Scientist: The target is an Hpt domain-containing protein from Roseobacteraceae, possibly just one domain of it, and the binder is a nanobody.

Target sequence: MCRQISRSPLQRLLVAIGGGRDDLDELRSEYLSMAPELVQRLIGAHARGDLETLRITAHELKYNARDFGAEDLADLCEALERRARQGADIDRGELDKIAAAEENARVLLARLDLSDV

Starting design: DVQLVESGGGLVQPGGSLRLSCAASESTAQHYTKAWYRQGPGEQRELVAVITTWRPLHYADSVKGRFTISRDNAKNMVYLLMSNLRPEDTAVYYCNRVPMWPWGQGTQVTVSS

Predicted structure:
Amino acid sequence: MCRQISRSPLQRLLVAIGGGRDDLDELRSEYLSMAPELVQRLIGAHARGDLETLRITAHELKYNARDFGAEDLADLCEALERRARQGADIDRGELDKIAAAEENARVLLARLDLSDV
Amino acid sequence: DVQLVESGGGLVQPGGSLRLSCAASESTAQHYTKAWYRQGPGEQRELVAVITTWRPLHYADSVKGRFTISRDNAKNMVYLLMSNLRPEDTAVYYCNRVPMWPWGQGTQVTVSS
Repeated sequence: MCRQISRSPLQRLLVAIGGGRDDLDELRSEYLSMAPELVQRLIGAHARGDLETLRITAHELKYNARDFGAEDLADLCEALERRARQGADIDRGELDKIAAAEENARVLLARLDLSDV
Repeated sequence: DVQLVESGGGLVQPGGSLRLSCAASESTAQHYTKAWYRQGPGEQRELVAVITTWRPLHYADSVKGRFTISRDNAKNMVYLLMSNLRPEDTAVYYCNRVPMWPWGQGTQVTVSS
């Protein structure tokens, strides 16, 4: 299990925005504020039995996590997206894993020295 | 699928102005950084401007002072106001978000006398 933020996705983000590390830092700040909101949306959708919102939200968190190098979180979101598309029963424990992975990725990403990207 | 749709392109004379629009089909997209890109004939796609949820972040050197990126989060819209257009601005313009989604069809801007 990878406990680090992968740097190659961050290098691709840097290229995509045509910018320096200050620009990447602004994107990091936006991710850090948005990712917990997406987790809350997953939890709410699951509580309502709203599989479509669950699938869409998992899809969005997957992309955000991958682009910021949070590969473990992205893999969990991809699995959730797949199960929701299939109409599978999803227990709360799967969401708890995602919430924990998001918190871990958030701490690691916040501490990452972007000069090393 | 959620998509970003570009519009507002057209034929314009040098020195003219156009406003491009980027619409998202779903409200959750209003939280993302958006960017405009362009691809001229035979060229690679290049970044034009970036806007965060709060403010414009970046402009390509070639468009600084002429182009303005803006957004209306209530309408889930991002705009590119292009002023003082030049023939070298001729391109298909694309909007995208960061992190990237699949590219849309784009909107053609042609600057010609």

Numbering runs sequentially along each chain, with no antibody scheme. How does the nanobody sit?

Colleague: Against a largely helical, acidic surface. Its CDR1 hydrogen-bonds to target Glu30 and Glu60, CDR2's Arg55 forms a salt bridge with target Glu26, and CDR3 reaches target Leu13, Leu27, Tyr63 and Asp67. Framework Leu47 rests on target Ile17. All structures and outcomes here are computed, and none are measured.

Scientist: What do the CDR2 mutations Thr52Pro and Leu57Ile do?

Colleague: The design ranks worse. Thr52 grazed target Glu30 and Leu57 lay against target Asp23, but the variant has no reliable pose. Proline may constrain the loop, though either mutation could be responsible.

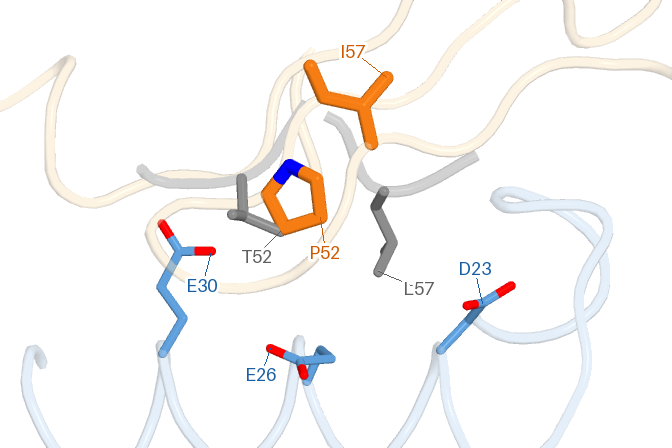
Thr52Pro and Leu57Ile overlaid on the earlier pose near target Asp23, Glu26 and Glu30, with old side chains gray, new ones orange and target residues blue. Throughout, dashed lines are the polar contacts of just the one model drawn; some don't hold up in repeat predictions, and the text doesn't count them.

Scientist: And Met100Asp, in CDR3?

Colleague: Predicted binding is greatly improved, making this the baseline. Met100's backbone hydrogen-bonded to target Asp67, whereas Asp100 has no lasting partner. The pose shifts: binder His31 takes over contacts with target Met34 and Glu60 from Tyr32. Attraction to nearby target Arg12 might help, but that is an inference.

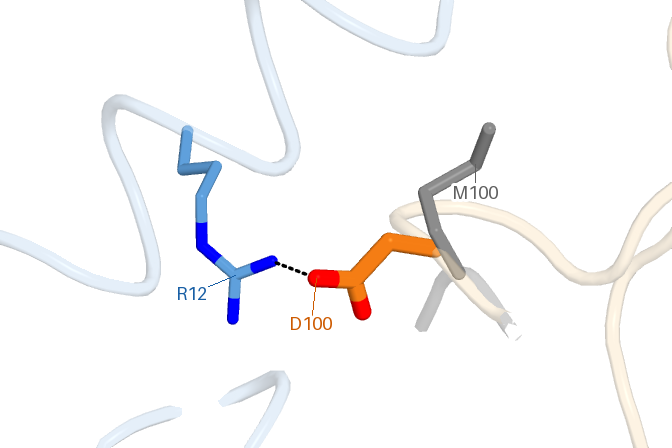
Met100Asp near target Arg12, with the old binder overlaid on the new pose.

Scientist: What about Pro56Thr, in CDR2?

Colleague: The modelled interaction gets much weaker. Neither residue holds a target contact, yet binder His31 loses its backbone hydrogen bonds to target Glu60 and Asn64. The effect looks indirect, perhaps through loop shape.

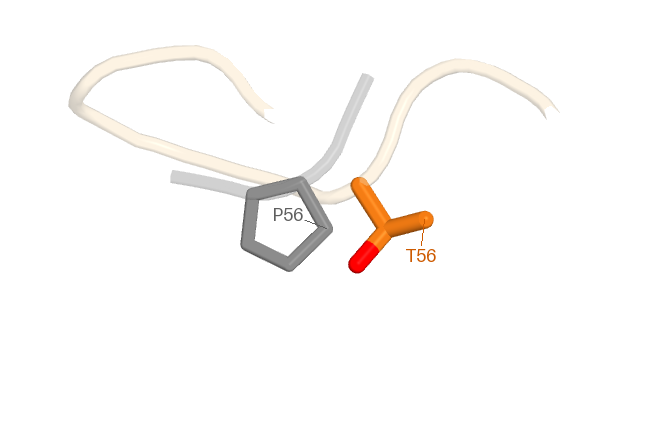
Pro56Thr, with no target residue close enough to draw.

Scientist: How does Val50Glu fare, also in CDR2?

Colleague: It ranks far worse. Val50 sat against target Ile17, and with glutamate no dependable pose emerges. Burying a charge against that hydrophobic side chain is probably costly.

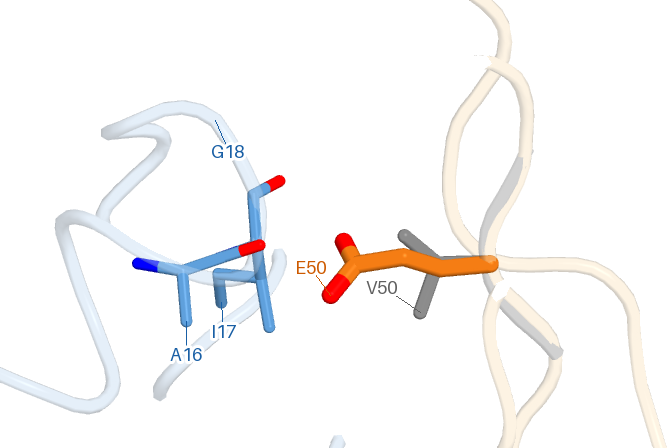
Val50Glu overlaid on the earlier pose, by target Ala16, Ile17 and Gly18.

Scientist: What happens with Tyr32Thr, in CDR1?

Colleague: Predicted binding is reduced. Tyr32 hydrogen-bonded to target His59 and lay across Glu60 and Tyr63. Threonine only brushes target Asn64, and seems too short to replace the ring.

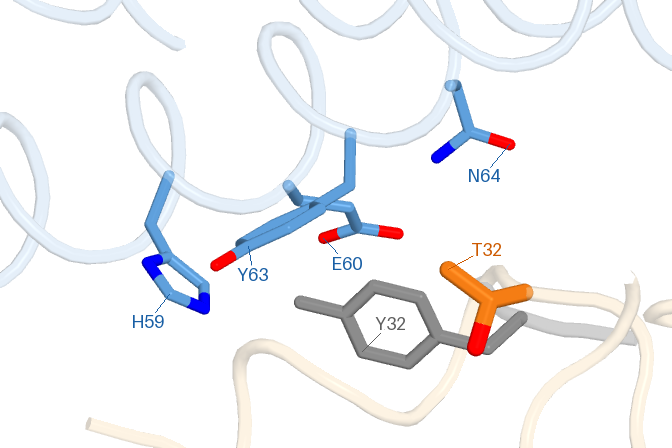
Tyr32Thr beside target His59, Glu60, Tyr63 and Asn64.

Scientist: And Asp100Gln, back in CDR3?

Colleague: That is computed to be unfavorable. Neither residue has a stable partner, but binder Val98 loses its packing on target Ala16. Aspartate outranks both neutral residues here, which fits a longer-range benefit from its charge without proving one.

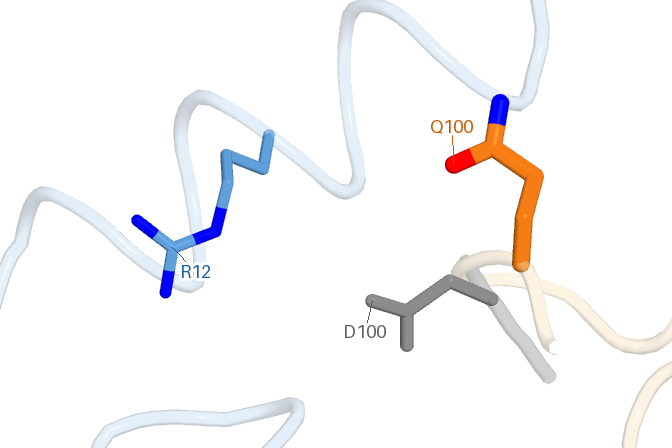
Asp100Gln near target Arg12.

Scientist: What of Glu26Arg in the binder's CDR1, with Leu57Thr in CDR2?

Colleague: The pair is predicted to be very damaging, and no trustworthy pose remains. Binder Glu26 had no regular contact, while Leu57 covered target Asp23, Glu26 and Leu27. Losing that nonpolar cover is a plausible cause, though the mutations aren't separated.

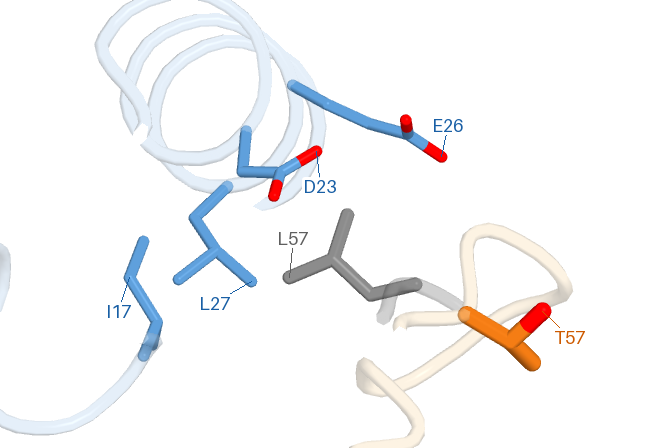
Leu57Thr overlaid on the earlier pose, among target Ile17, Asp23, Glu26 and Leu27.

Scientist: How about Tyr32Trp in CDR1, with His58Asn in CDR2?

Colleague: Predicted binding is improved, and both join Asp100 in the baseline. His58 only skimmed the target, whereas Asn58 hydrogen-bonds to the target's Ile17 backbone and Asp23, a good use of an amide. Trp32 gives up tyrosine's contacts and just grazes target His59, which binder Thr28 now packs against. Neither mutation can be credited alone.

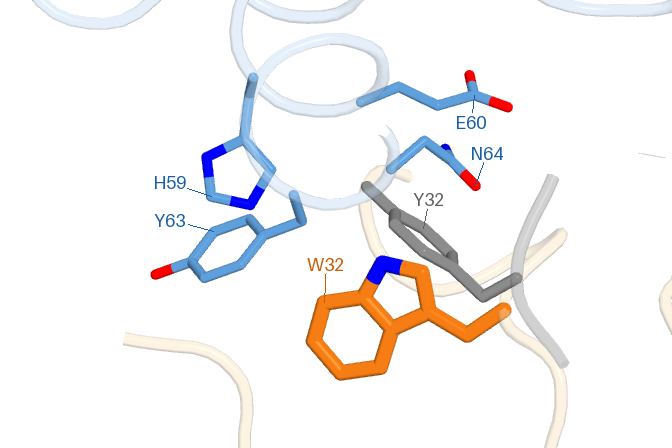
Tyr32Trp beside target His59, Glu60, Tyr63 and Asn64.

Scientist: What does Arg55Lys do in CDR2?

Colleague: Predicted binding is essentially unchanged, so the baseline stays. Lysine keeps the positive charge and the salt bridge with target Glu26, and also packs against that residue.

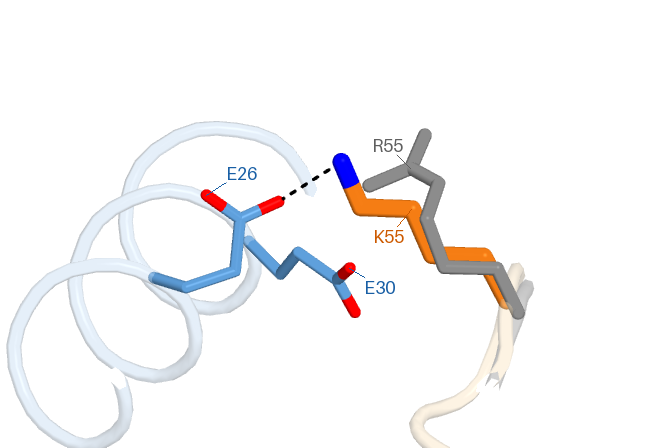
Arg55Lys near target Glu26 and Glu30.

Scientist: And Gln30Asn in CDR1, with Thr52Phe in CDR2?

Colleague: Together they rank far worse. Binder position 30 has no firm contact either way. Phe52 still packs on target Leu27 and Glu30 but cannot make threonine's hydrogen bond to Glu30, and binder Val50 and Leu57 come off target Ile17.

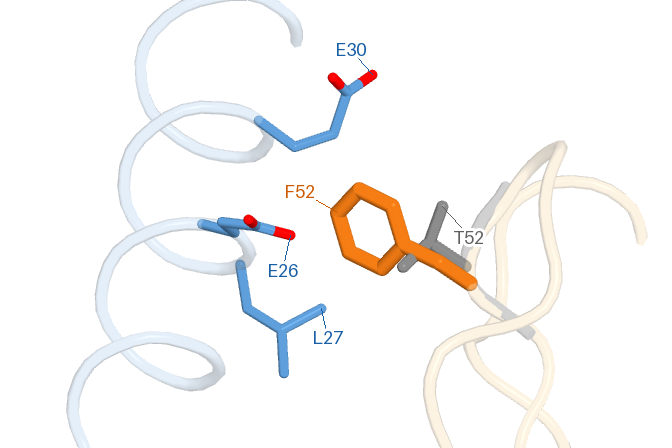
Thr52Phe by target Glu26, Leu27 and Glu30.

Scientist: What about Thr52Phe alone?

Colleague: The modelled interaction is again much weaker, so this mutation is enough. The ring touches target Glu26, Leu27 and Glu30, but the hydrogen bond goes, as does binder Asn58's bond to target Asp23. Its bulk probably displaces its neighbors.

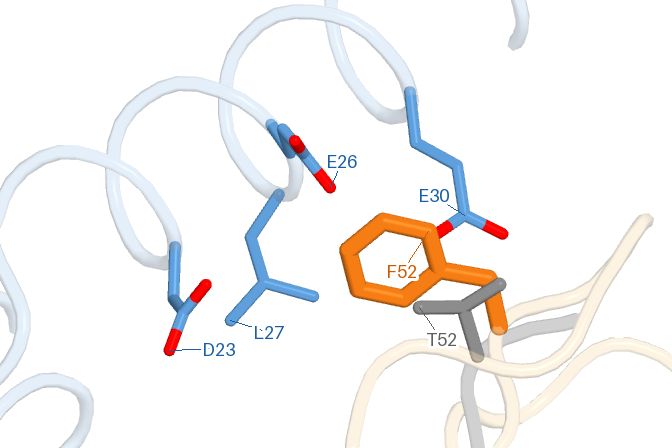
Thr52Phe among target Asp23, Glu26, Leu27 and Glu30.

Scientist: And Thr52Phe with Pro56Thr?

Colleague: Predicted binding is sharply reduced. Phe52 leaves target Glu30 for Glu26 and Leu27, while position 56 still has no partner. Binder Thr53 picks up a hydrogen bond to Glu30, but Leu47 and Leu57 lose target Ile17.

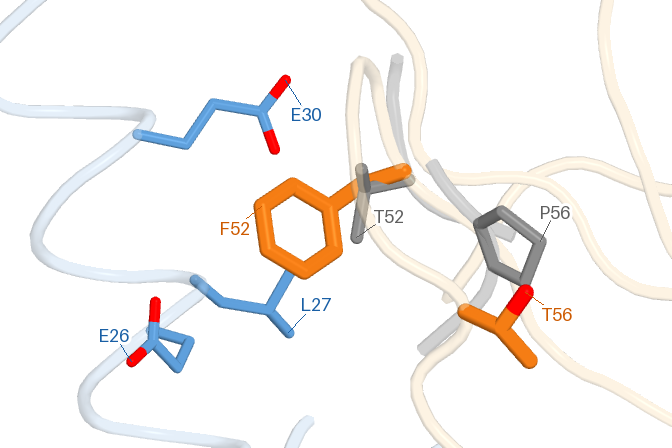
Thr52Phe and Pro56Thr, with target Glu26, Leu27 and Glu30.

Scientist: What comes of Gln30Asn and Thr33Val, both in CDR1?

Colleague: They rank worse. Val33 packs against target Leu27, which threonine only brushed, and Asn30 holds no contact. A closer hydrophobic fit would usually help, so the contacts don't explain this round.

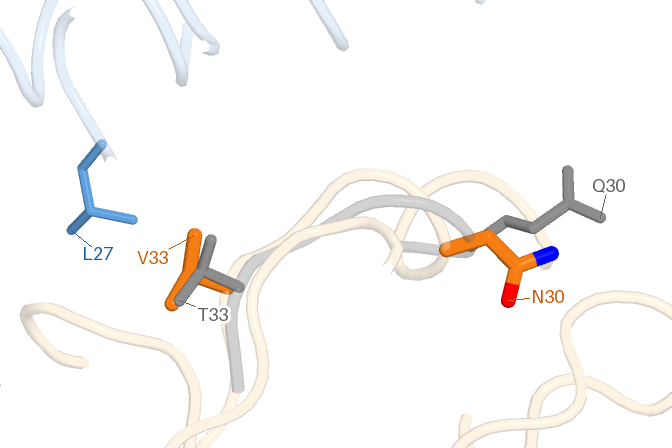
Thr33Val and Gln30Asn, with target Leu27.

Scientist: How do Trp32Leu in CDR1 and Thr53Gly in CDR2 fare?

Colleague: They are computed to be strongly unfavorable. Leu32 trades a light touch on target His59 for light touches on Glu60, Tyr63 and Asn64, and binder Thr28 loses target Ile56 and His59. Gly53 skims target Glu30 as threonine did, but may loosen the loop.

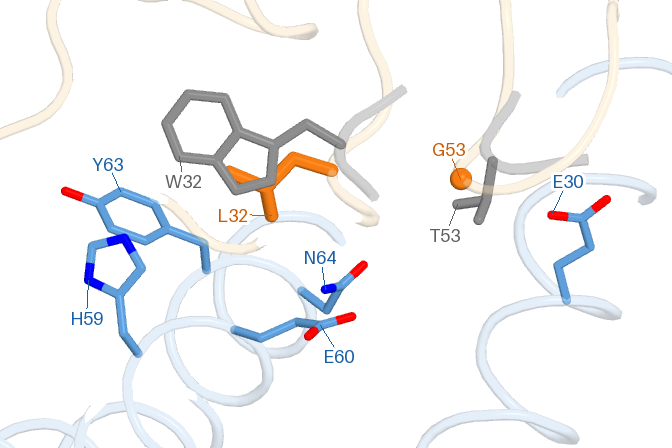
Trp32Leu and Thr53Gly, with target Glu30, His59, Glu60, Tyr63 and Asn64.

Scientist: And Trp32Leu with Gln30Asn?

Colleague: The modelled interaction gets weaker. Asn30's backbone gains a hydrogen bond to target Glu60, but Leu32 merely grazes target Asn64, and binder Pro99 loses target Asp67. With the earlier threonine result, this suggests position 32 prefers an aromatic ring.

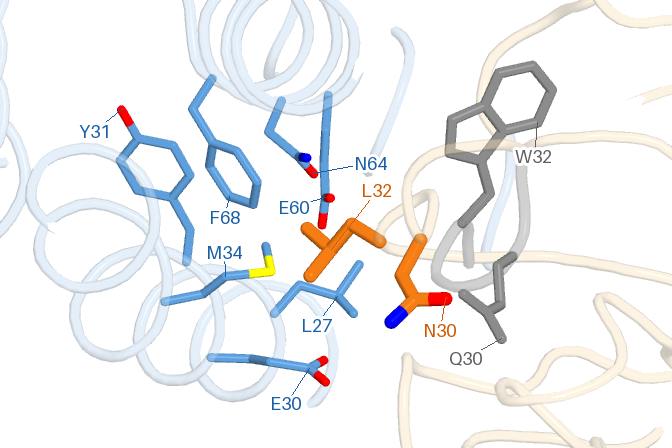
Trp32Leu and Gln30Asn, with target Leu27, Glu30, Tyr31, Met34, Glu60, Asn64 and Phe68.

Scientist: What about His31Val in CDR1, with Thr52Phe?

Colleague: That is predicted to be very damaging. Valine cannot keep His31's hydrogen bond to target Glu60, and Phe52 loses target Glu30. The pose shifts, bringing binder Asp1 near the like-charged target Glu81. Since Thr52Phe does so poorly alone, valine's share is unclear.

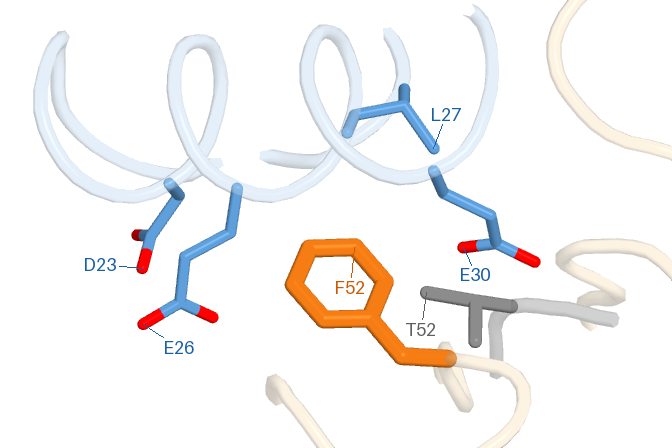
Thr52Phe near target Asp23, Glu26, Leu27 and Glu30.

Scientist: And Gln30Asn by itself?

Colleague: It ranks about the same, and the baseline holds. Neither amide engages the target consistently. That points to Thr33Val and Trp32Leu as the likelier causes of the losses when they were paired with it.

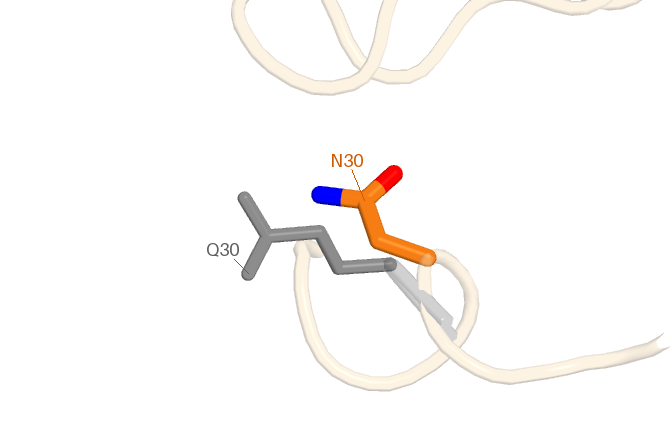
Gln30Asn, with no target residue close enough to draw.

Scientist: What do Arg55Gly and Pro56Thr do together in CDR2?

Colleague: They are predicted to be tolerated, with no real gain, and aren't kept. The salt bridge to target Glu26 disappears, Thr56 has no partner, and binder Thr52 loses target Glu30. In possible compensation, Thr53's backbone bonds to Glu30 and Trp54 packs on target Ser29. Pro56Thr's earlier cost evidently depends on context.

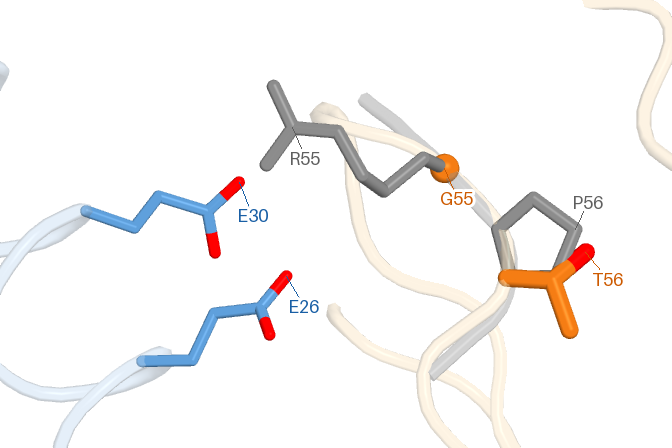
Arg55Gly and Pro56Thr, with target Glu26 and Glu30.

Scientist: Which design is best overall?

Colleague: The one carrying Tyr32Trp, His58Asn and Met100Asp. It ranks far better than the start, and its predicted interface is moderately confident.

Final design: DVQLVESGGGLVQPGGSLRLSCAASESTAQHWTKAWYRQGPGEQRELVAVITTWRPLNYADSVKGRFTISRDNAKNMVYLLMSNLRPEDTAVYYCNRVPDWPWGQGTQVTVSS

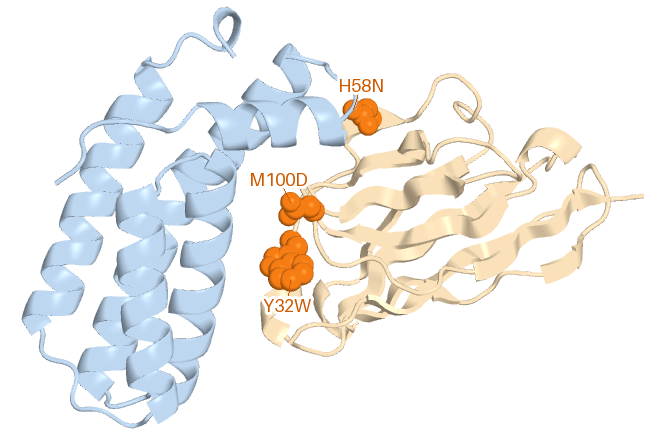
The whole final complex, with the target pale blue, the binder pale orange and side chains that differ from the start as orange spheres.

Scientist: So what does this target want from a binder?

Colleague: The predictions favor nonpolar cover for target Ile17 and Leu27, from binder Leu47, Val50 and Leu57, with polar partners for the surrounding acids. In the best design, binder Asn58 meets target Asp23, Thr52 meets Glu30, His31 meets Glu60 and Arg97 meets Asp67. Binder Pro99 packs on target Arg12 and Leu13, and Trp101 on Tyr63.

They also favor an aromatic residue at binder position 32 and aspartate at 100, although neither makes firm contact in that design. Position 30 accepts either amide, and 55 accepts arginine or lysine, with its salt bridge dispensable in at least one setting. The mutations to avoid are a negative charge at 50, a bulky ring at 52, a smaller nonaromatic residue at 32 and, less certainly, valine at 33 or replacing Pro56 on its own.